Biochemist: What are we starting from?

Structural biologist: A nanobody (VHH) and its target, a GIY-YIG domain-containing protein from unclassified Candidatus Bathyarchaeota, possibly just one domain of it.

Target: MVYFQFTIIMRWDVSDHSDNRVVNYTGWRYFSKVRTFQEQPGVYVFANTKLCVRYIGKARYGRMTFEILSAIDRGRDLGALLVKVLYTATDEGAVSLESALIEKYRPPNNNI

Starting nanobody: QVQLQESGGGLVAAGGSLRLSCAASGNIDDILVTGWYRQAPGKERELVASIAVDGDTDYADSVKGRFTISRDNAKNTVYLAMASLKPEDTAVYYCAARDVEKDIDGGYGPGDMNYWGQGTQVTVSS

Predicted structure:
């Protein structure tokens, strides 16, 4: 009997929109729409069509588009089709939020 | 706004086959997933099969190996080919779709869908 192997990729939990560090957030968008995000501090999340989380990264210094495109260039979008953003008030908020969400989701594409 | 129109339901003998069609129209560019759901009398509506824009499919355990979901992008139509039908498959079958902006916990349950068709009855006689 195998109890555990099939749930290692966690689906997006909408309660994370209520984290104290989150000041606003987006819905899911196709990667072709990455340039529609605001250039604000925050965390971006890559997911597949079942909304299972594939990668989590952060943007600081107002560089959301650049950070998302850089992650794609490094292959972090493997198995993903969708991206969403959680905005934070500060770069420091983005760093700490990213760390918390990576620990929660353990996304497969965050192996660096 | 998206409209979904089902067709192809009917009465069929056990062991028989049917093909359901779901034609989508309207503002369809943002649709992520289209699926078939069914509701038997006195039961909750349940996922039967789904297909995402990337071709990824999912099936309820009860229909695996008997039902096949597919899409014709030129016609904006999703099909459910049902084979080896059993009386337990008797239900109203609904087409449903979710767009990319729906903010949910994930999954393809009925609460995860934005748009619903009117339903088509499938009756499998013993």
């Amino acid at each position: 009997m195998v109890y555990f192997q099939f749930t290692i990729i966690m689906r997006w939990d909408v309660s994370d929109h209520s984290d104290n560090r989150v000041v606003n957030y987006t819905g899911w968008r196709y990667f072709s729409k990455v340039r529609t995000f605001q250039e604000q501090p925050g965390v971006y999340v890559f997911a597949n069509t079942k909304l299972c989380v594939r990668y989590i990264g952060k943007a600081r210094y107002g560089r959301m588009t650049f950070e998302i495109l850089s992650a794609i260039d490094r292959g972090r979008d493997l198995g993903a089709l969708l991206v969403k953003v959680l905005y934070t008030a500060t770069d420091e908020g983005a760093v700490s939020l990213e760390s918390a969400l990576i620990e929660k989701y353990r996304p497969p594409n965050n192996n660096i | 706004q998206v409209q979904l129109q089902e067709s192809g339901g009917g009465l069929v003998a056990a062991g028989g086959s049917l093909r359901l069609s779901c034609a989508a129209s309207g503002n369809i560019d943002d649709i992520l997933v289209t699926g078939w759901y069914r509701q038997a009398p006195g039961k909750e509506r349940e996922l039967v099969a789904s297909i995402a824009v990337d071709g990824d499919t999912d099936y309820a355990d009860s229909v695996k190996g008997r039902f096949t979901i597919s899409r014709d992008n030129a016609k904006n139509t999703v099909y459910l080919a049902m084979a080896s039908l059993k009386p337990e498959d008797t239900a109203v079958y609904y087409c449903a779709a979710r767009d990319v902006e729906k903010d949910i916990d994930g999954g393809y349950g009925p609460g995860d869908m934005n748009y619903w068709g009117q339903g088509t009855q499938v009756t499998v006689s013993s």

Numbering runs sequentially along each chain, not by an antibody scheme. Every structure and binding effect here is a computed prediction, not a measurement.

Biochemist: How does the nanobody sit?

Structural biologist: All three CDRs take part. The binder's Ile31, Val53 and Val100 gather around the target's Tyr30, while its Leu32 lies against the target's Thr49 and Leu82. Binder residues Asp30, Asp56 and Asp103 form salt bridges with target residues Lys33, Lys50 and Lys84, respectively. We compare each variant with the parent sequence, meaning the best design so far.

Biochemist: What does V100S/D103Q/G107E do in CDR3?

Structural biologist: It is predicted to destabilize the complex greatly. Serine offers less nonpolar surface to the target's Tyr30, glutamine lacks the charge to pair with its Lys84, and glutamate replaces a flexible glycine near its Arg11. Any of these could matter, but the variant cannot be placed reliably, so its contacts are unknown.

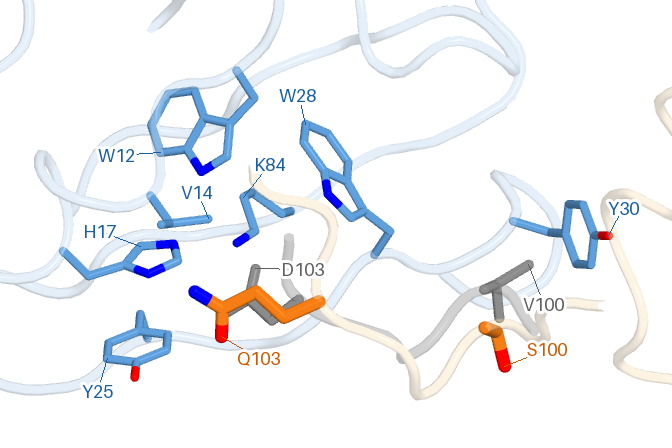
D103Q and V100S overlaid on the parent's pose near target Trp28, Tyr30 and Lys84, with old side chains gray, new ones orange and target residues blue. The close-ups each come from a single predicted structure, whose polar contacts are dashed; a bond that most other predictions lack is treated as absent in the text.

Biochemist: And V100W/K102Y/D103M, in the same loop?

Structural biologist: Strong destabilization is predicted, with no dependable pose. Methionine cannot keep the salt bridge to the target's Lys84, and the added aromatic rings may be hard to fit beside its Trp28 and Tyr30.

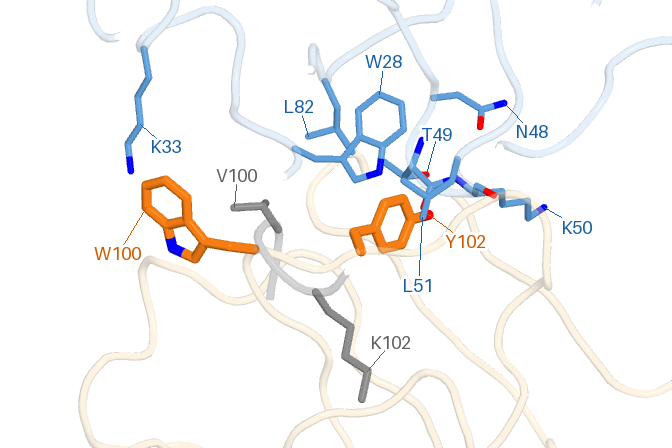
V100W and K102Y overlaid on the parent's pose, with target Trp28, Leu51 and Leu82.

Biochemist: How does T57D/D105L/Y108E fare, across CDR2 and CDR3?

Structural biologist: The prediction is a less stable complex. The binder's Thr57 only grazes the target's Lys50, but its Tyr108 rests against that lysine and hydrogen-bonds to the backbone of target Thr49. Leucine at 105 removes a negative charge near the target's Asp13, yet losing the tyrosine might outweigh that. The new arrangement is too uncertain to tell.

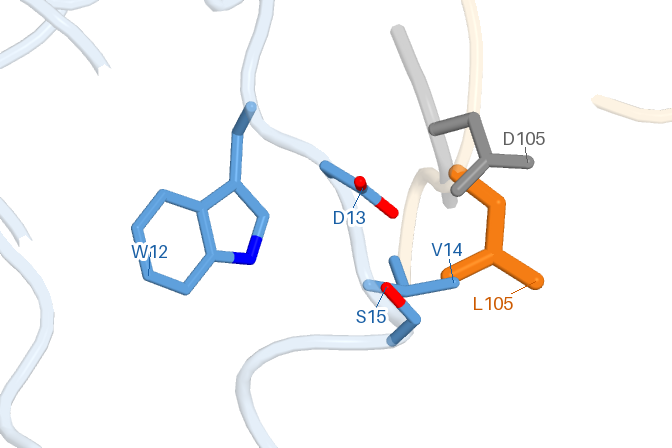
D105L overlaid on the parent's pose, beside target Asp13 and Val14.

Biochemist: What about D29Y/L32I/V100M, in CDR1 and CDR3?

Structural biologist: This is predicted to destabilize the complex. The binder's Asp29 only skims the target's Tyr30, whereas Leu32 and Val100 are packing residues. Their replacements stay hydrophobic, so shape may matter, though the unresolved pose implicates no particular edit.

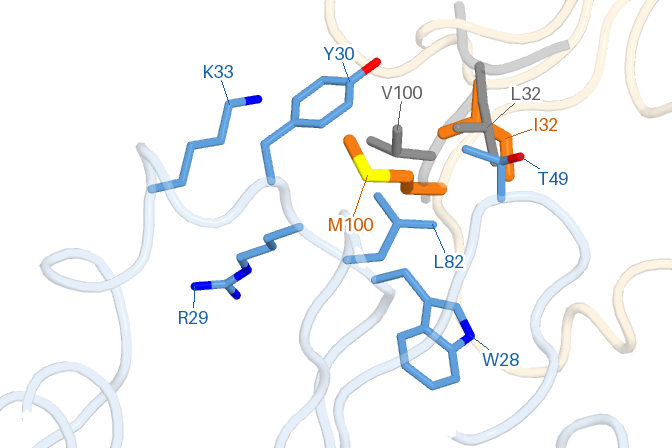
V100M and L32I, with target Tyr30, Thr49 and Leu82.

Biochemist: And V100P alone?

Structural biologist: Predicted stability falls sharply. Valine lies against the target's Tyr30, and with proline the nanobody has no trustworthy placement. Proline restricts the backbone, which may not suit CDR3 as it sits in this parent sequence.

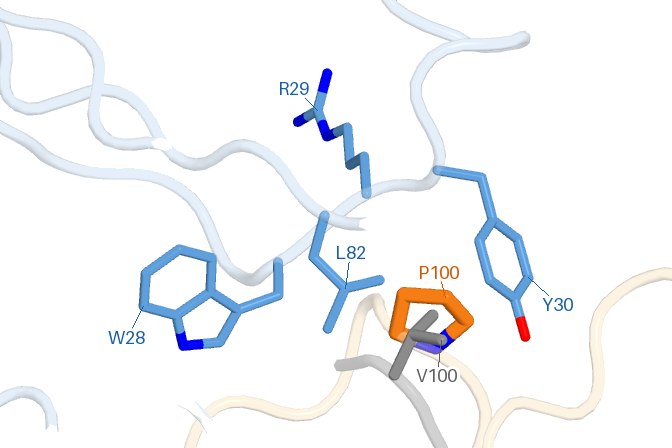
V100P, with target Trp28, Arg29, Tyr30 and Leu82.

Biochemist: What happens with G111E, later in CDR3?

Structural biologist: Predicted stability is essentially unchanged. Neither glycine nor glutamate keeps any lasting contact with the target, which probably explains the indifference to size and charge. The edit is not kept.

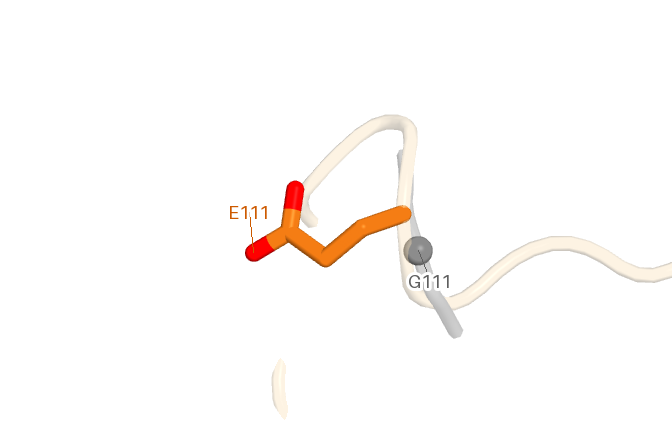
G111E, with no target residue close enough to draw.

Biochemist: How about L32Y/D54Y, in CDR1 and CDR2?

Structural biologist: The pair is predicted to destabilize the complex severely. The binder's Leu32 fits against target Thr49 and Leu82, and its Asp54 against target Leu81. Tyrosines could crowd this patch, although no reliable pose shows a clash.

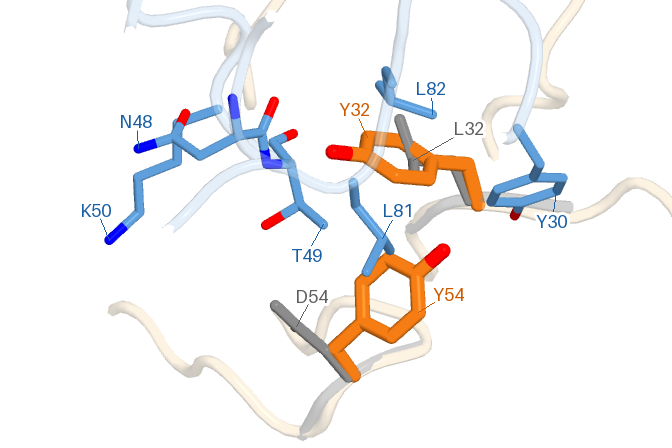
D54Y and L32Y overlaid on the parent's pose, with target Thr49, Leu81 and Leu82.

Biochemist: What comes of D56Q/T57W/R98Q, in CDR2 and CDR3?

Structural biologist: Destabilization is predicted, and the docking is uncertain. Glutamine at 56 gives up the charge that pairs with the target's Lys50, tryptophan adds bulk beside it, and the binder's Arg98 is no longer there to hydrogen-bond to the backbone of target Thr49. These effects cannot be separated.

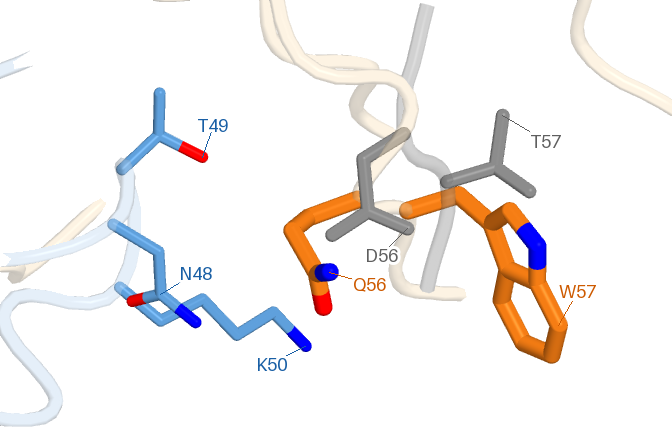
D56Q and T57W, with target Asn48, Thr49 and Lys50.

Biochemist: And I31E/V53Q/D105F, one edit in each CDR?

Structural biologist: The complex is predicted to be far less stable. The binder's Ile31 makes a backbone hydrogen bond to the target's Tyr30, and its Val53 leans on that residue. Polar replacements may suit the aromatic neighbor poorly, and phenylalanine adds bulk near target Val14. Without a credible pose, that remains conjecture.

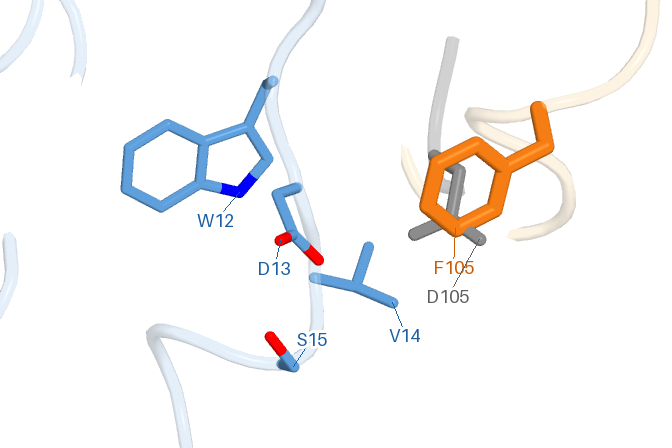
D105F, with target Trp12, Asp13, Val14 and Ser15.

Biochemist: What about V33Q/T57D/Y108H, also spread over the CDRs?

Structural biologist: It is predicted to destabilize the complex heavily, leaving the pose unsettled. The binder's Val33 and Thr57 are marginal contacts of target Thr49 and Lys50. Its Tyr108 engages both, and the shorter histidine may not reach as far, though the other edits could be responsible.

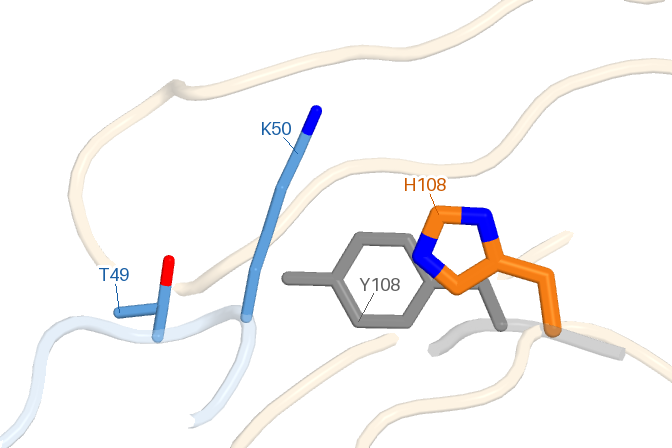
Y108H, with target Thr49 and Lys50.

Biochemist: How does V33Q/D103Y/G107Y do, in CDR1 and CDR3?

Structural biologist: Predicted stability drops, and the new contacts cannot be read reliably. Tyrosine at 103 forfeits the salt bridge to the target's Lys84, while tyrosine at 107 puts a ring where glycine just brushes its Arg11. Glutamine at 33 may contribute too.

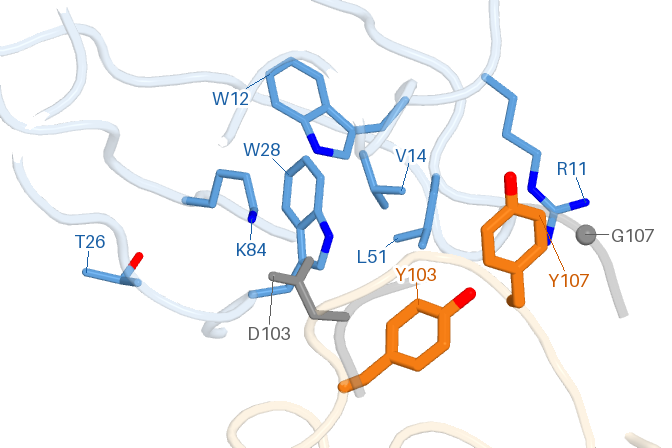
D103Y and G107Y, with target Arg11, Trp28 and Lys84.

Biochemist: What does R98V/I104P/G111E do in CDR3?

Structural biologist: It is predicted to stabilize the complex greatly, and becomes the parent sequence. The binder's Ile104 only grazes target Trp12, Val14 and Leu51, whereas Pro104 settles against Leu51. Val98 gives up arginine's hydrogen bond to the backbone of target Thr49 and, like Glu111, stays clear of the target.

Elsewhere, the binder's Asp54 gains a hydrogen bond to target Thr49, and its Glu101 a salt bridge with target Arg29. Its Asp105 is no longer close to the like charge of target Asp13, while its Tyr108 stops resting on target Lys50. This suggests a reseated loop. G111E was neutral alone, which points toward the other edits without separating them.

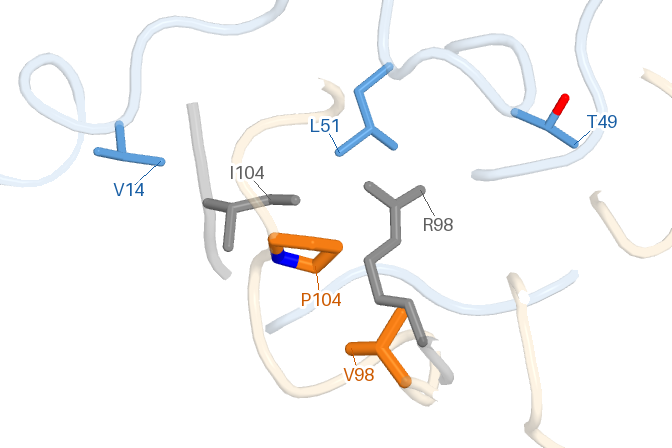
I104P and R98V, with target Val14, Thr49 and Leu51.

Biochemist: And D30N/V100P, in CDR1 and CDR3?

Structural biologist: Stabilization is predicted, so both edits are carried forward. Asn30 replaces the salt bridge to the target's Lys33 with a hydrogen bond. In this parent, the binder's Val100 lies against target Trp28 and Tyr30 and makes a main-chain hydrogen bond with Trp28. Pro100 keeps both Trp28 interactions but leaves Tyr30, which the binder's Leu32 now meets. The binder's Glu101 also gains a main-chain bond with Trp28.

V100P alone was strongly unfavorable in the starting design. Perhaps the reseated loop now accommodates proline, or perhaps D30N makes the difference.

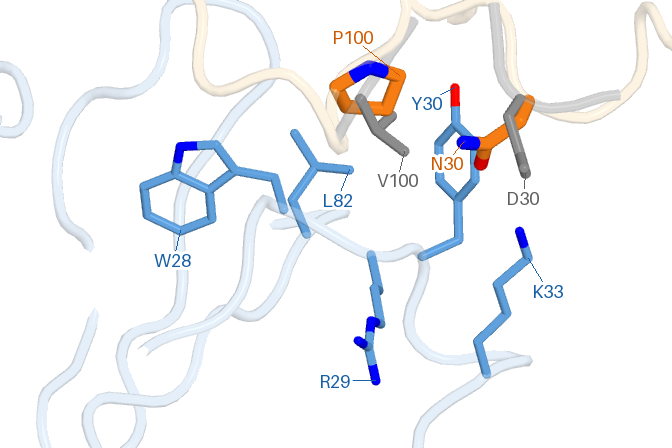
V100P and D30N, with target Trp28, Tyr30 and Lys33.

Biochemist: What about D105S, in CDR3?

Structural biologist: This edit is predicted to stabilize the complex, and it joins the parent sequence. Serine, like aspartate, only skims the target's Arg11 and Leu51, but the binder's neighboring Gly106 gains a backbone hydrogen bond to Arg11. A small, neutral side chain may let the loop settle closer. Leucine and phenylalanine here came with other edits in the starting design, so they say little about this.

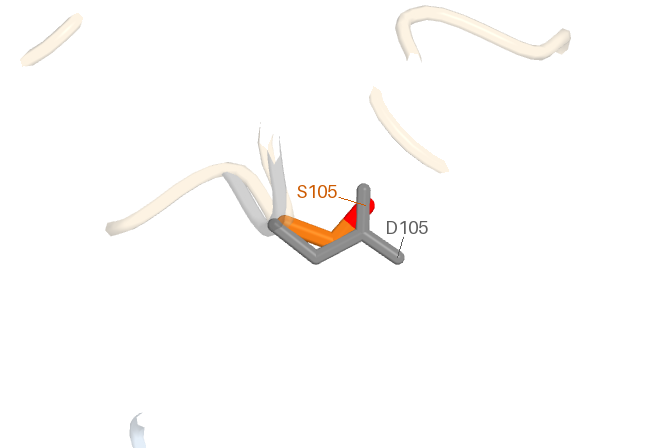
D105S, with no target residue close enough to draw.

Biochemist: How does P100R fare?

Structural biologist: A large destabilization is predicted. Arginine keeps the main-chain bond with the target's Trp28, adds a hydrogen bond to that backbone and reaches target Tyr30, while the binder's Asp103 meets target His17. However, position 100 no longer lies against Trp28, the binder's Leu32 leaves Tyr30, and its Glu101 loses both its main-chain bond to Trp28 and its packing against target Arg29. Proline's value may lie partly in positioning its neighbors.

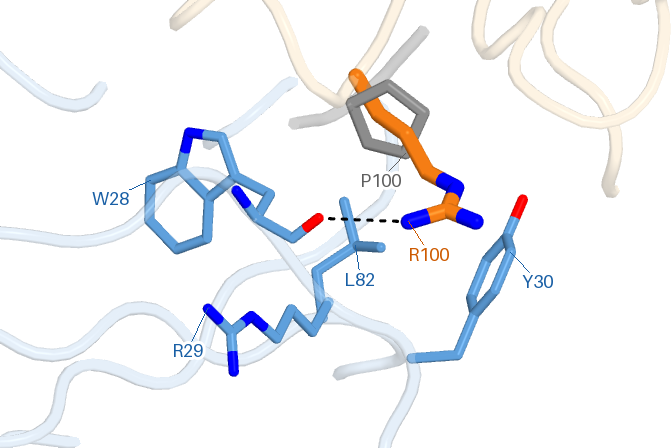
P100R, with target Trp28, Arg29, Tyr30 and Leu82.

Biochemist: And V98R/P100V/E111S?

Structural biologist: Together they are predicted to destabilize the complex markedly. The restored Arg98 merely brushes the target's Leu51, and Ser111 stays off the interface. Val100 touches target Trp28, Tyr30 and Leu82 but lacks proline's main-chain bond to Trp28. The binder's Glu101 again loses its own bond there and its packing against target Arg29. Broader side-chain contact seems not to make up for backbone pairing, though no edit can be singled out.

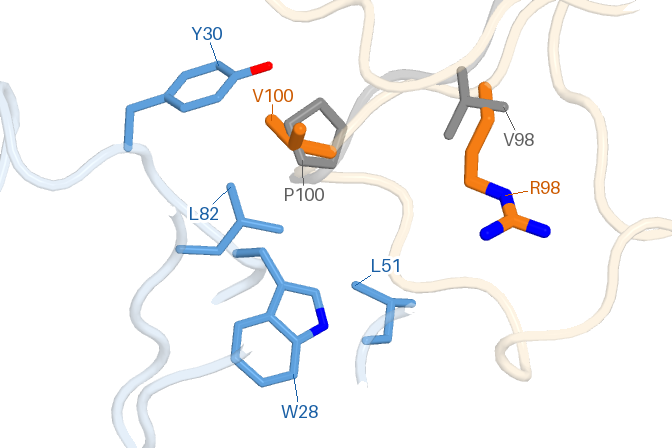
P100V and V98R, with target Trp28, Tyr30, Leu51 and Leu82.

Biochemist: What happens with P104V?

Structural biologist: The predicted complex is much less stable. Proline sits against the target's Leu51, whereas valine only grazes Leu51 and Val14. The binder's Pro100 gains contact with target Tyr30, but its Asp103 loses the salt bridge to target Lys84. Isoleucine also made only glancing contact at 104, so proline's ring probably supplies a fit and a backbone shape that these branched residues do not.

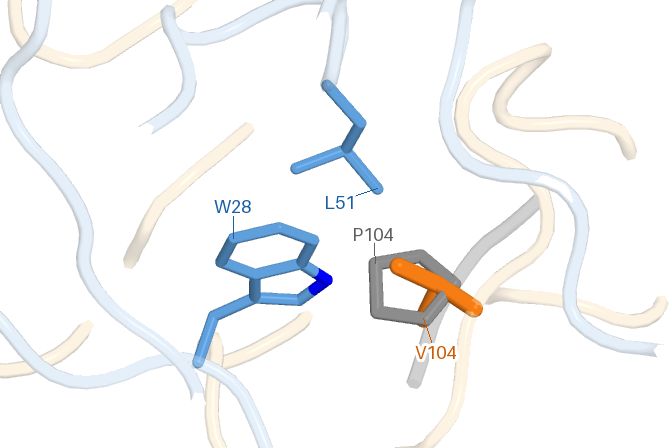
P104V, with target Trp28 and Leu51.

Biochemist: Which design comes out best overall?

Structural biologist: The one carrying D30N/R98V/V100P/I104P/D105S/G111E. It is predicted to form a far more stable complex than the start, with a confidently modelled interface.

Final nanobody: QVQLQESGGGLVAAGGSLRLSCAASGNIDNILVTGWYRQAPGKERELVASIAVDGDTDYADSVKGRFTISRDNAKNTVYLAMASLKPEDTAVYYCAAVDPEKDPSGGYGPEDMNYWGQGTQVTVSS

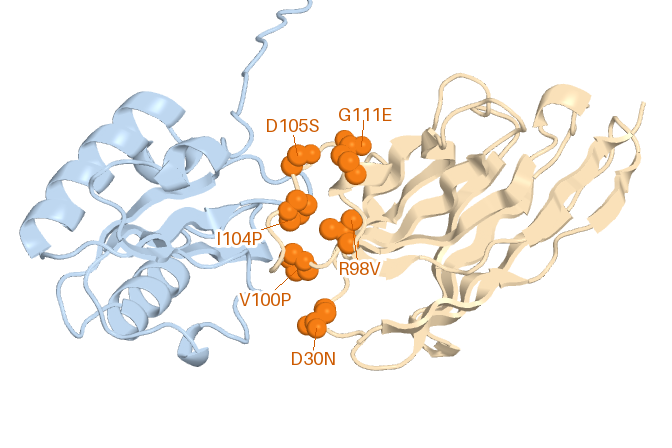
The whole final complex, with the target pale blue, the binder pale orange and side chains that differ from the start as orange spheres.

Biochemist: So what does this target want from a binder?

Structural biologist: The predictions favor a CDR3 whose backbone fits the target. Pro100 and Glu101 pair with the main chain of target Trp28, and Pro104 rests on target Leu51. A small, neutral Ser105 accompanies the backbone bond from Gly106 to target Arg11.

Around that loop, the favored design keeps acidic Asp56, Glu101 and Asp103 opposite target Lys50, Arg29 and Lys84, respectively. Its aliphatic Leu32, Ala52 and Val53 cover the patch formed by target Tyr30, Thr49 and Leu82, with Ile31 adding a backbone bond to Tyr30. Its Asp54 and Tyr108 hydrogen-bond to target Thr49. None of these was changed alone, so their individual importance is inferred. Position 111 appears to matter little.

In this design, the predictions argue against arginine at 100 and valine at 104. More tentatively, they disfavor removing the charge at 103, placing tyrosines at 32 and 54, or making 31 and 53 polar. They also caution against judging an edit out of context, since proline at 100 is favored only alongside the other changes.